# Fitting a nanobody to a hydrogenase maturation protease

The site on this Actinomycetota hydrogenase maturation protease poses a mixed chemical problem. Hydrophobic side chains and exposed strand backbone lie among lysines, arginines and carboxylates, so a binder must cover nonpolar surface without stranding polar groups away from water. Every structure and binding outcome here is a computational prediction, and none comes from an assay.

Target sequence: MRVLVCGVGYRFLRDGALGPYMSDTLSARATERVEVEDLGYHPVGFTQNLQERPDYDRIVFVAAVDRGRAPGTIKAYRYDHCLPSSKEVQERVGDSVTGSISLDNLLIVSEAFKALPDDVWVVEVEPADETWGEGFSPIVEAKLPEITETIWNLTKP

Starting nanobody: AVQLQASGGGFVQPGGSLRLSCAASGFTVNDYNMNWFRQAPGKEREFVSEILPYSDVTYYADSVKGRFTISRDNSKNTVYLQMNSLRAEDTATYYCAKSEFYIGSGRETYYWGQGTQVTVSS

Folding the sequences together gives this model.
């Protein structure tokens, strides 16, 4: 089973740096079958790069995402590959060319371009603090071992 | 077809223990966020516990922390809720649920099984 782990986020948004941080941390565990990428600032470039690569059996995305949950909440779920209307897809493609990183835009754009395997997982964490700066909030920092374990378990066959 | 069958409810005295089981068919429990909810008469269904896929990460409502334990047996495709130090306020119908999340809408939805009644009374 060939797995790609993709960190999504921006390194200077405190908890919003979770994706890039996990990519850095998990790169030390990378093997010939488990690759790790930081997608920090190139969401459209990621879709193009994926189309140029050999197929993966599974992709695991990790990001801090504000969903209105209690801060520090960890969720892991399989992406359902459902696309919204063609108009909304076109708007998100436009936003991804000119805008900041959004996990939802990345997934929808990549799905619309058929760049994803069938088996896609998301590990997302509710941030406590996404203001400009470095370092995690205490709540998210305390969760890093659990987040790491959750991601790593999803790389196993 | 997806099915969730909760069982193990009953009558118990305060301070007692019960273990609920949720046998699943039509899907693999380890692939989903699995939940327990409960509903007392005249109240809304409330969250009790959750276990994440592929991990031992668990969550509990404040009212049950330290007394209830969620667990999963993948070989039996079953989720459990061990309930200790039961109180009268734990009296409710308990439901097992599979959660699903939809990108774009940002909404978590639940597929509910049939409930099992827990009654804590002297």

Numbering runs sequentially along each chain, without an antibody scheme. The nanobody starts with all three binding loops, CDR1 to CDR3, touching the target. Each variant is made from the running best and compared with it.

## 1. G106Q

Q: What does G106Q do in CDR3?

A: Predicted binding is about the same, and the starting design stays. Gly106 grazes target Arg67, while glutamine hydrogen-bonds to target Asp104. Binder Tyr102 gains contact with target Asp80, but binder Asp31 loses its salt bridge to target Arg78, so the changes may cancel.

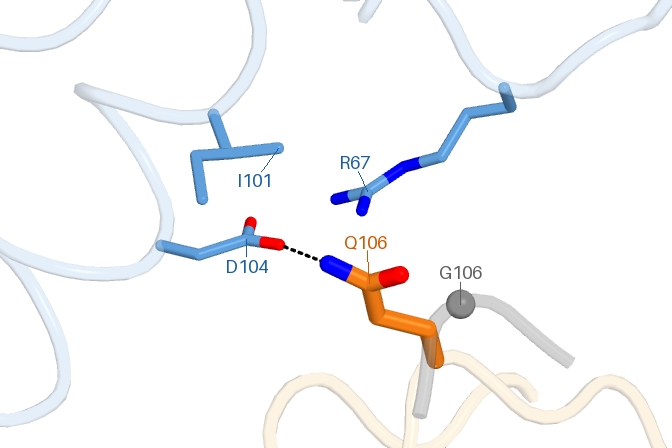
G106Q near target Arg67 and Asp104, with the old residue gray, the new orange and the target's residues blue. Only one of the repeated predictions is pictured each time, with dashes for its possible hydrogen bonds; the discussion ignores those that don't recur across predictions.

## 2. E50Y/S99E

Q: How does E50Y/S99E fare?

A: It is a better predicted binder and becomes the running best. Binder Glu50 and Glu108 previously paired with target Lys75. Now Glu99 makes that salt bridge, where serine had no lasting contact, and Glu108 turns to target Arg69. Tyr50 lies against the lysine and hydrogen-bonds to the backbone of target Ile74. A ring and a carboxylate plausibly suit lysine's hydrocarbon stem and charged tip, though neither substitution is tested alone.

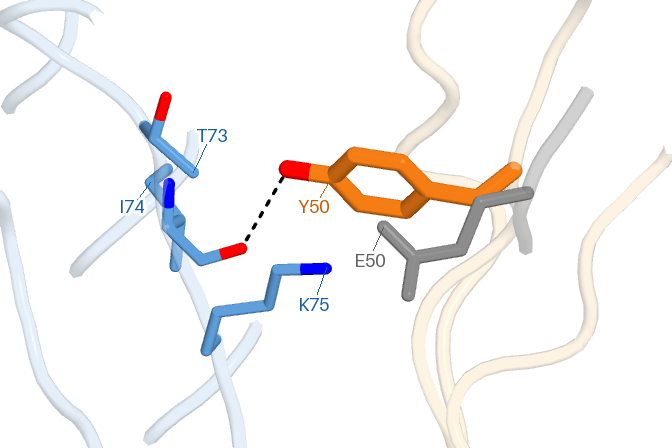
E50Y beside target Ile74 and Lys75.

## 3. Y54R

Q: What follows from Y54R in CDR2?

A: The substitution is expected to help and is carried forward. Arginine keeps tyrosine's packing against target Trp121 and Leu154 and its backbone hydrogen bond to target Asn153, while binder Val57 gains contact with target Glu149. It also nears the like-charged target Arg58, so the contacts do not fully explain the gain.

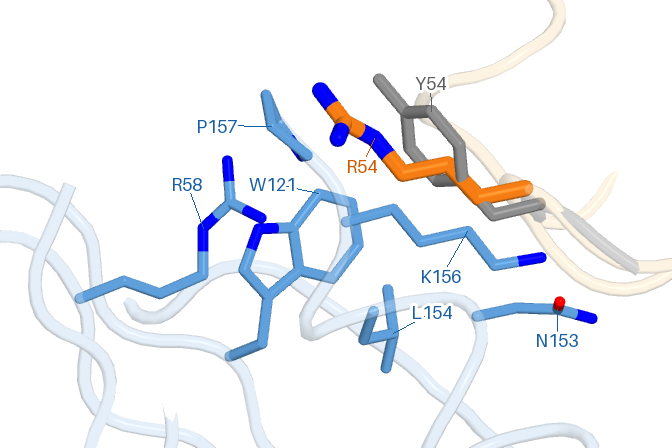
Y54R among target Arg58, Trp121, Asn153 and Leu154.

## 4. Y50R/L52G

Q: Where does Y50R/L52G lead?

A: To a much poorer predicted binder, which is dropped. Arg50 puts positive charge beside target Lys75 in place of tyrosine's contacts, and glycine gives up leucine's packing against target Ile74, Lys75 and Thr150. Repulsion and lost packing could both contribute.

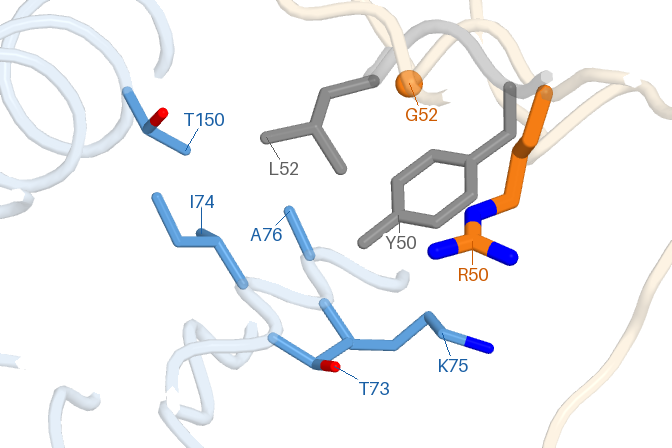
Y50R/L52G near target Ile74, Lys75 and Thr150.

## 5. N33F/F101L

Q: What happens with N33F/F101L?

A: The pair is expected to hurt badly and is discarded. In the running best, Asn33 hydrogen-bonds to the backbone of target Ala76, and Phe101 rests against target Arg67 and Tyr77. The variant cannot be placed reliably, so crowding at 33 and a missing ring at 101 are only guesses at the cause.

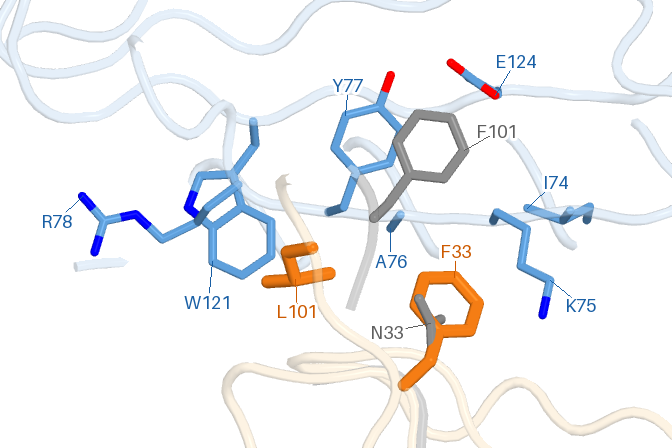
N33F/F101L laid onto the earlier design's pose, near target Ala76 and Tyr77.

## 6. G106W

Q: How does a large ring, G106W, affect CDR3?

A: This variant is a poorer predicted binder, so glycine stays. Both residues only brush target Arg67, and the contacts leave the decline unexplained.

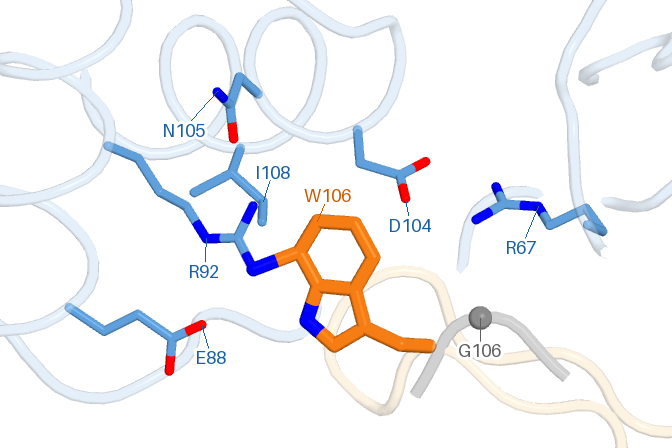
G106W near target Arg67, Arg92 and Asp104.

## 7. Y50E/F101P

Q: What comes of Y50E/F101P?

A: It is a far poorer predicted binder and is set aside. Glu50 forms a salt bridge with target Lys75 but lacks tyrosine's hydrogen bond to the target backbone. Pro101 meets target Asp80 instead of Arg67 and Tyr77. The charge pair apparently cannot make up for two lost aromatic rings.

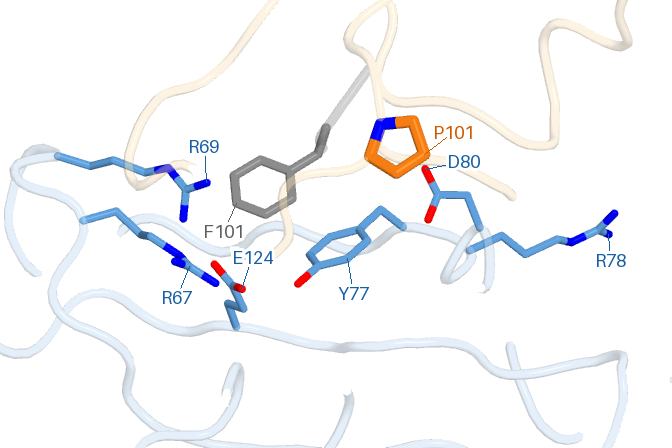
F101P near target Arg67, Tyr77 and Asp80.

## 8. L52Q/S55Q

Q: What do two amides, L52Q/S55Q, do in CDR2?

A: They are expected to hurt greatly, and neither is kept. Gln52 trades leucine's packing for a hydrogen bond to the backbone of target Ile74. Gln55 bonds to target Thr150 and Asn153, which serine only skimmed, while binder Arg54 loses its bond to that asparagine. New hydrogen bonds must repay the cost of shedding water, and these may not.

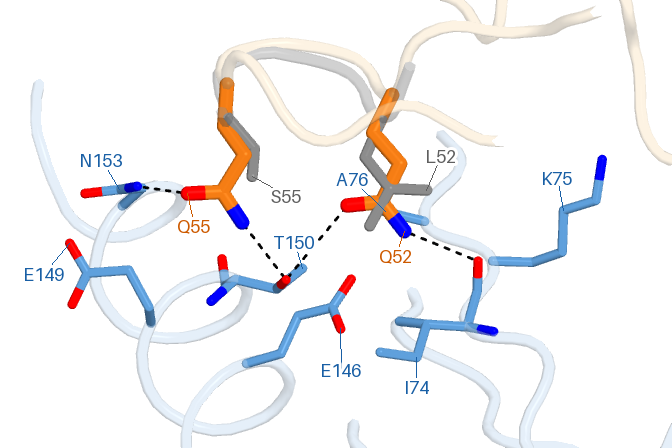
L52Q/S55Q near target Ile74, Thr150 and Asn153.

## 9. V57I/G106P

Q: How does V57I/G106P compare?

A: It is a better predicted binder and takes over as running best. Val57 touched target Glu146 and Glu149, whereas Ile57 touches Glu149 and Thr150. Pro106 still hardly reaches target Arg67, but binder Ser105 gains a backbone hydrogen bond to that arginine and binder Arg107 packs against it. Proline may steady the loop, although its effect cannot be separated from isoleucine's.

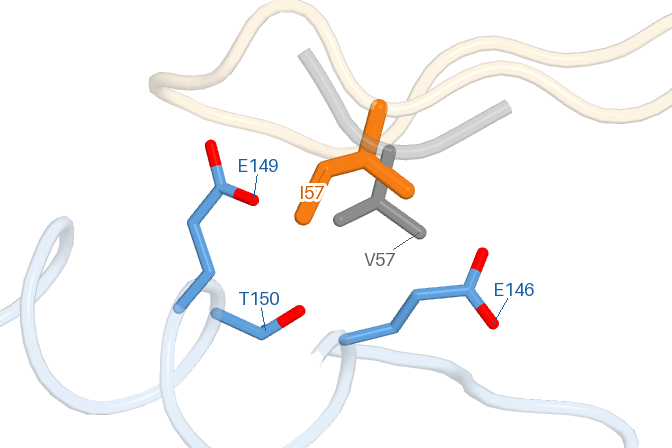
V57I beside target Glu146, Glu149 and Thr150.

## 10. F101Y/R107E

Q: What is the effect of F101Y/R107E?

A: The result is a much poorer predicted binder, which is not retained. Phe101 had packed against target Arg67 and Tyr77. Arg107 had lain against target Arg67 and Arg69, despite their charge, and hydrogen-bonded to the backbone of target Gly68. With no trustworthy pose for the variant, neither the hydroxyl nor the charge reversal can be singled out.

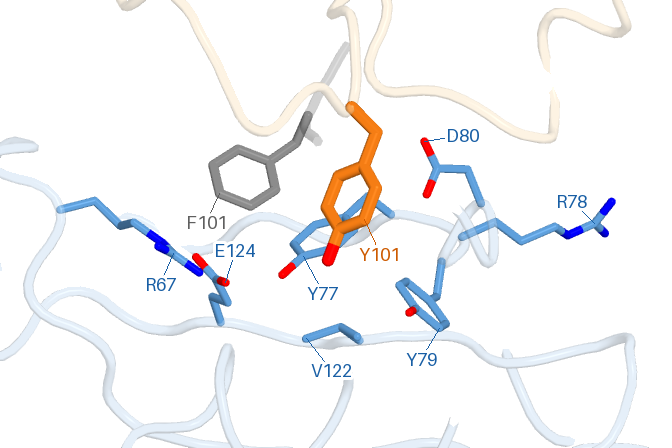
F101Y laid onto the earlier design's pose, near target Arg67 and Tyr77.

## 11. S55V

Q: What does S55V do?

A: It is expected to hurt, so serine remains. Ser55 sits against target Asn153, while valine contacts target Glu149 and Thr150. Binder Ile57 shifts off that threonine, and binder Ser105 and Arg107 lose contacts with target Arg67. Valine may compete with Ile57 for space.

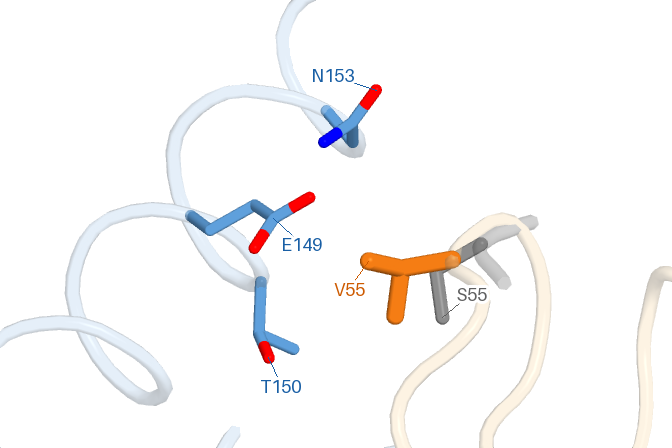
S55V beside target Glu149, Thr150 and Asn153.

## 12. N33I

Q: How does N33I fare in CDR1?

A: Predicted binding is essentially unchanged, and asparagine stays. Isoleucine exchanges the hydrogen bond to target Ala76 for packing against target Lys75, while CDR3 loses some contacts with target Arg67. That hydrogen bond therefore seems replaceable.

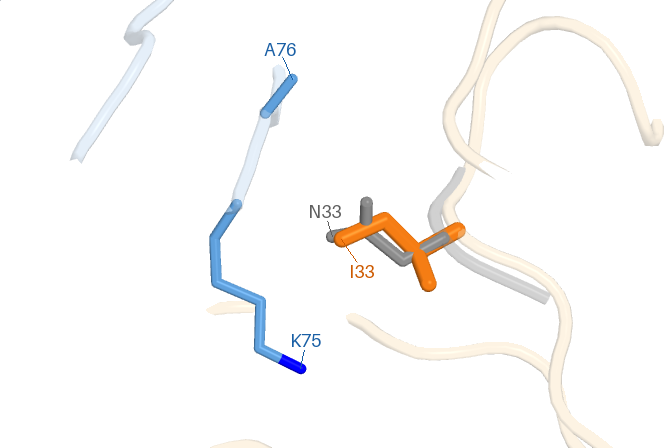
N33I beside target Lys75 and Ala76.

## 13. N33L/F101P

Q: And what of N33L/F101P?

A: This pair is expected to hurt severely and is dropped. Leu33 swaps the backbone bond for contact with target Lys75, as isoleucine did. Pro101 touches target Tyr77 and Asp80 but leaves Arg67. Since isoleucine is tolerated, proline is the likelier cause, though unproven.

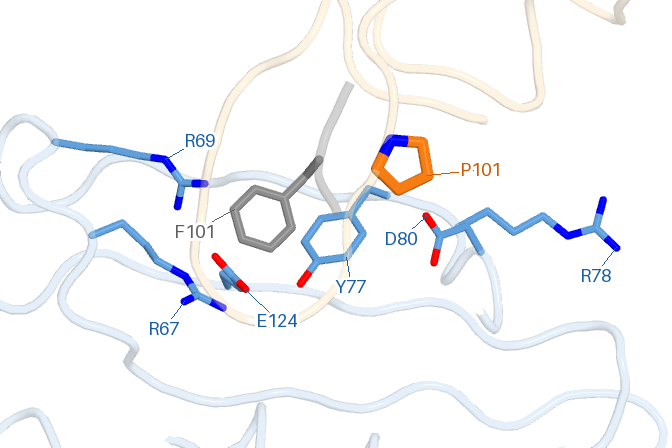
F101P among target Arg67, Tyr77 and Asp80.

## 14. N33G/Y110T

Q: Where do the smaller residues of N33G/Y110T leave the design?

A: It is a far poorer predicted binder, and the running best stands. Asn33's bond to target Ala76 and Tyr110's faint contact with target Lys75 both vanish, and binder Tyr50 loses its bond to target Ile74. The replaced side chains may help support the loops.

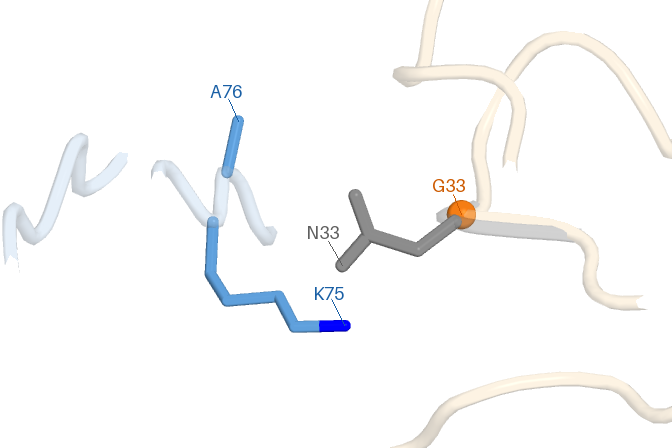
N33G beside target Lys75 and Ala76.

## 15. L52Y/P53V

Q: What follows from L52Y/P53V?

A: The substitutions are expected to hurt a great deal and are discarded. Leu52 had covered target Ile74 and Lys75, and Pro53 target Ala76 and Trp121. The variant's placement is uncertain, but added bulk or the loss of proline's constraint might spoil this fit.

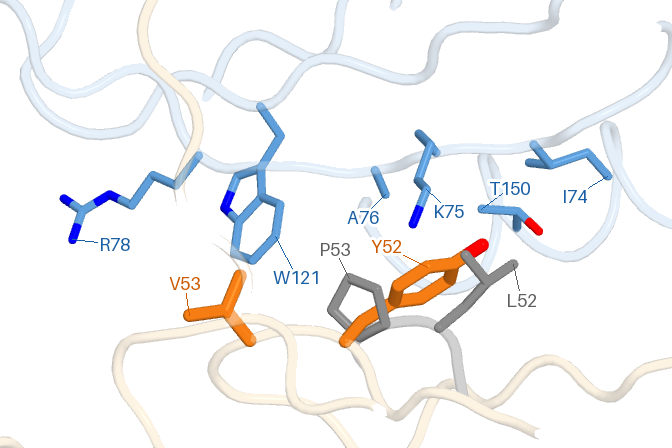
L52Y/P53V near target Ile74, Lys75, Ala76 and Trp121.

## 16. S55P/F101P

Q: What do two prolines, S55P/F101P, produce?

A: A much poorer predicted binder, which is left behind. Pro55 loosens serine's contact with target Asn153, and Pro101 leaves target Arg67 and Tyr77 for Asp80. The whole pose shifts, moving binder Leu52 from target Ile74 and Lys75 to Ala76 and Trp121, perhaps because the loops change shape.

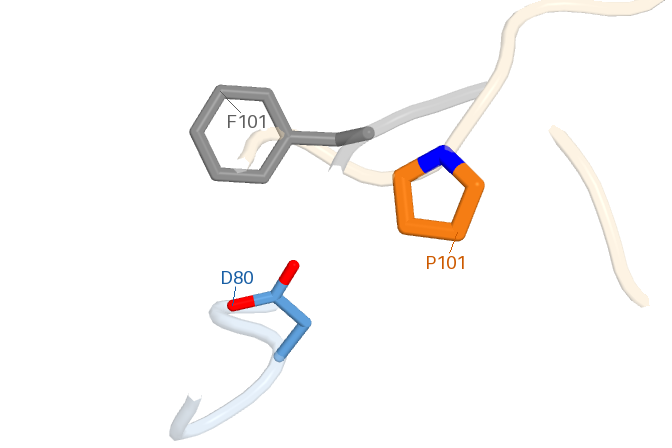
F101P near target Asp80, with the old binder laid onto the new pose.

## 17. I103V/P106D

Q: How does I103V/P106D compare?

A: It is a comparable predicted binder, so the running best holds. Val103 keeps isoleucine's contacts with target Tyr79, Asp104, Leu107 and Ile108, missing only Tyr77. Asp106, like proline, just grazes target Arg67. The remaining packing apparently suffices.

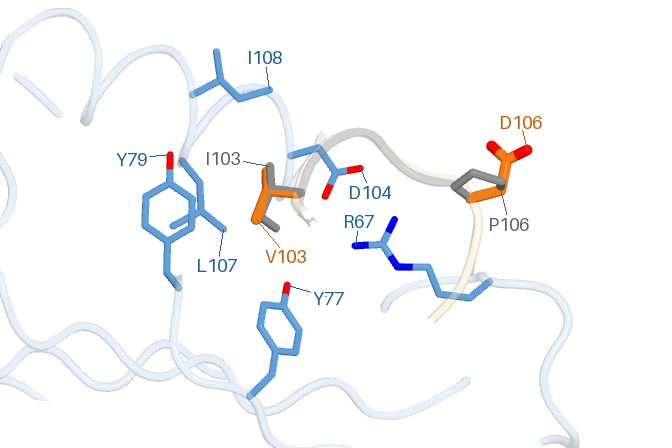
I103V/P106D near target Arg67, Tyr77, Tyr79 and Leu107.

## What this target wants

The overall best is variant 9, which carries E50Y/Y54R/V57I/S99E/G106P and is a far better predicted binder than the start, with a confidently modelled interface.

Final sequence: AVQLQASGGGFVQPGGSLRLSCAASGFTVNDYNMNWFRQAPGKEREFVSYILPRSDITYYADSVKGRFTISRDNSKNTVYLQMNSLRAEDTATYYCAKEEFYIGSPRETYYWGQGTQVTVSS

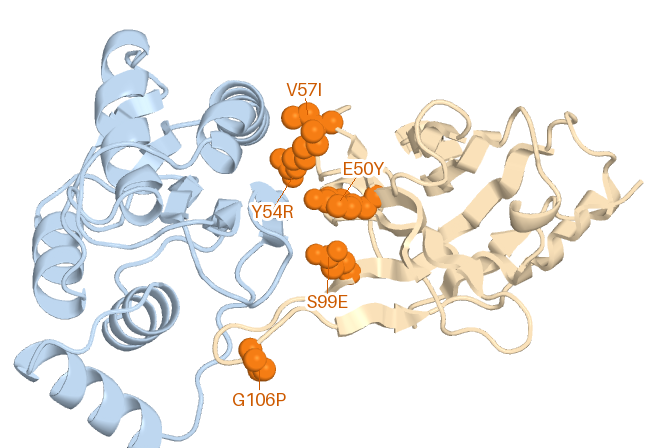
The final complex, with the target pale blue, the binder pale orange and side chains that differ from the start as orange spheres.

The predictions favor surrounding target Lys75 with binder Tyr50, Leu52 and Glu99: an aromatic hydrogen-bond donor, an aliphatic side chain and a carboxylate. Elsewhere in CDR2, they favor Pro53 and the long Arg54 against target Trp121, with a small Ser55 and an aliphatic Ile57 along the target helix.

In CDR3, they favor Phe101 against target Arg67 and Tyr77, and a branched hydrophobic residue at 103 against target Tyr79, Leu107 and Ile108. Binder Pro106 accompanies closer contact between its neighbors and target Arg67, and binder Glu108 pairs with target Arg69.

The predictions disfavor valine at binder position 55 and tryptophan at 106. Every variant replacing binder Leu52 or Phe101 is also a much poorer predicted binder, though each carries a second substitution. Preserving that packing looks more promising than trading it for extra hydrogen bonds or salt bridges.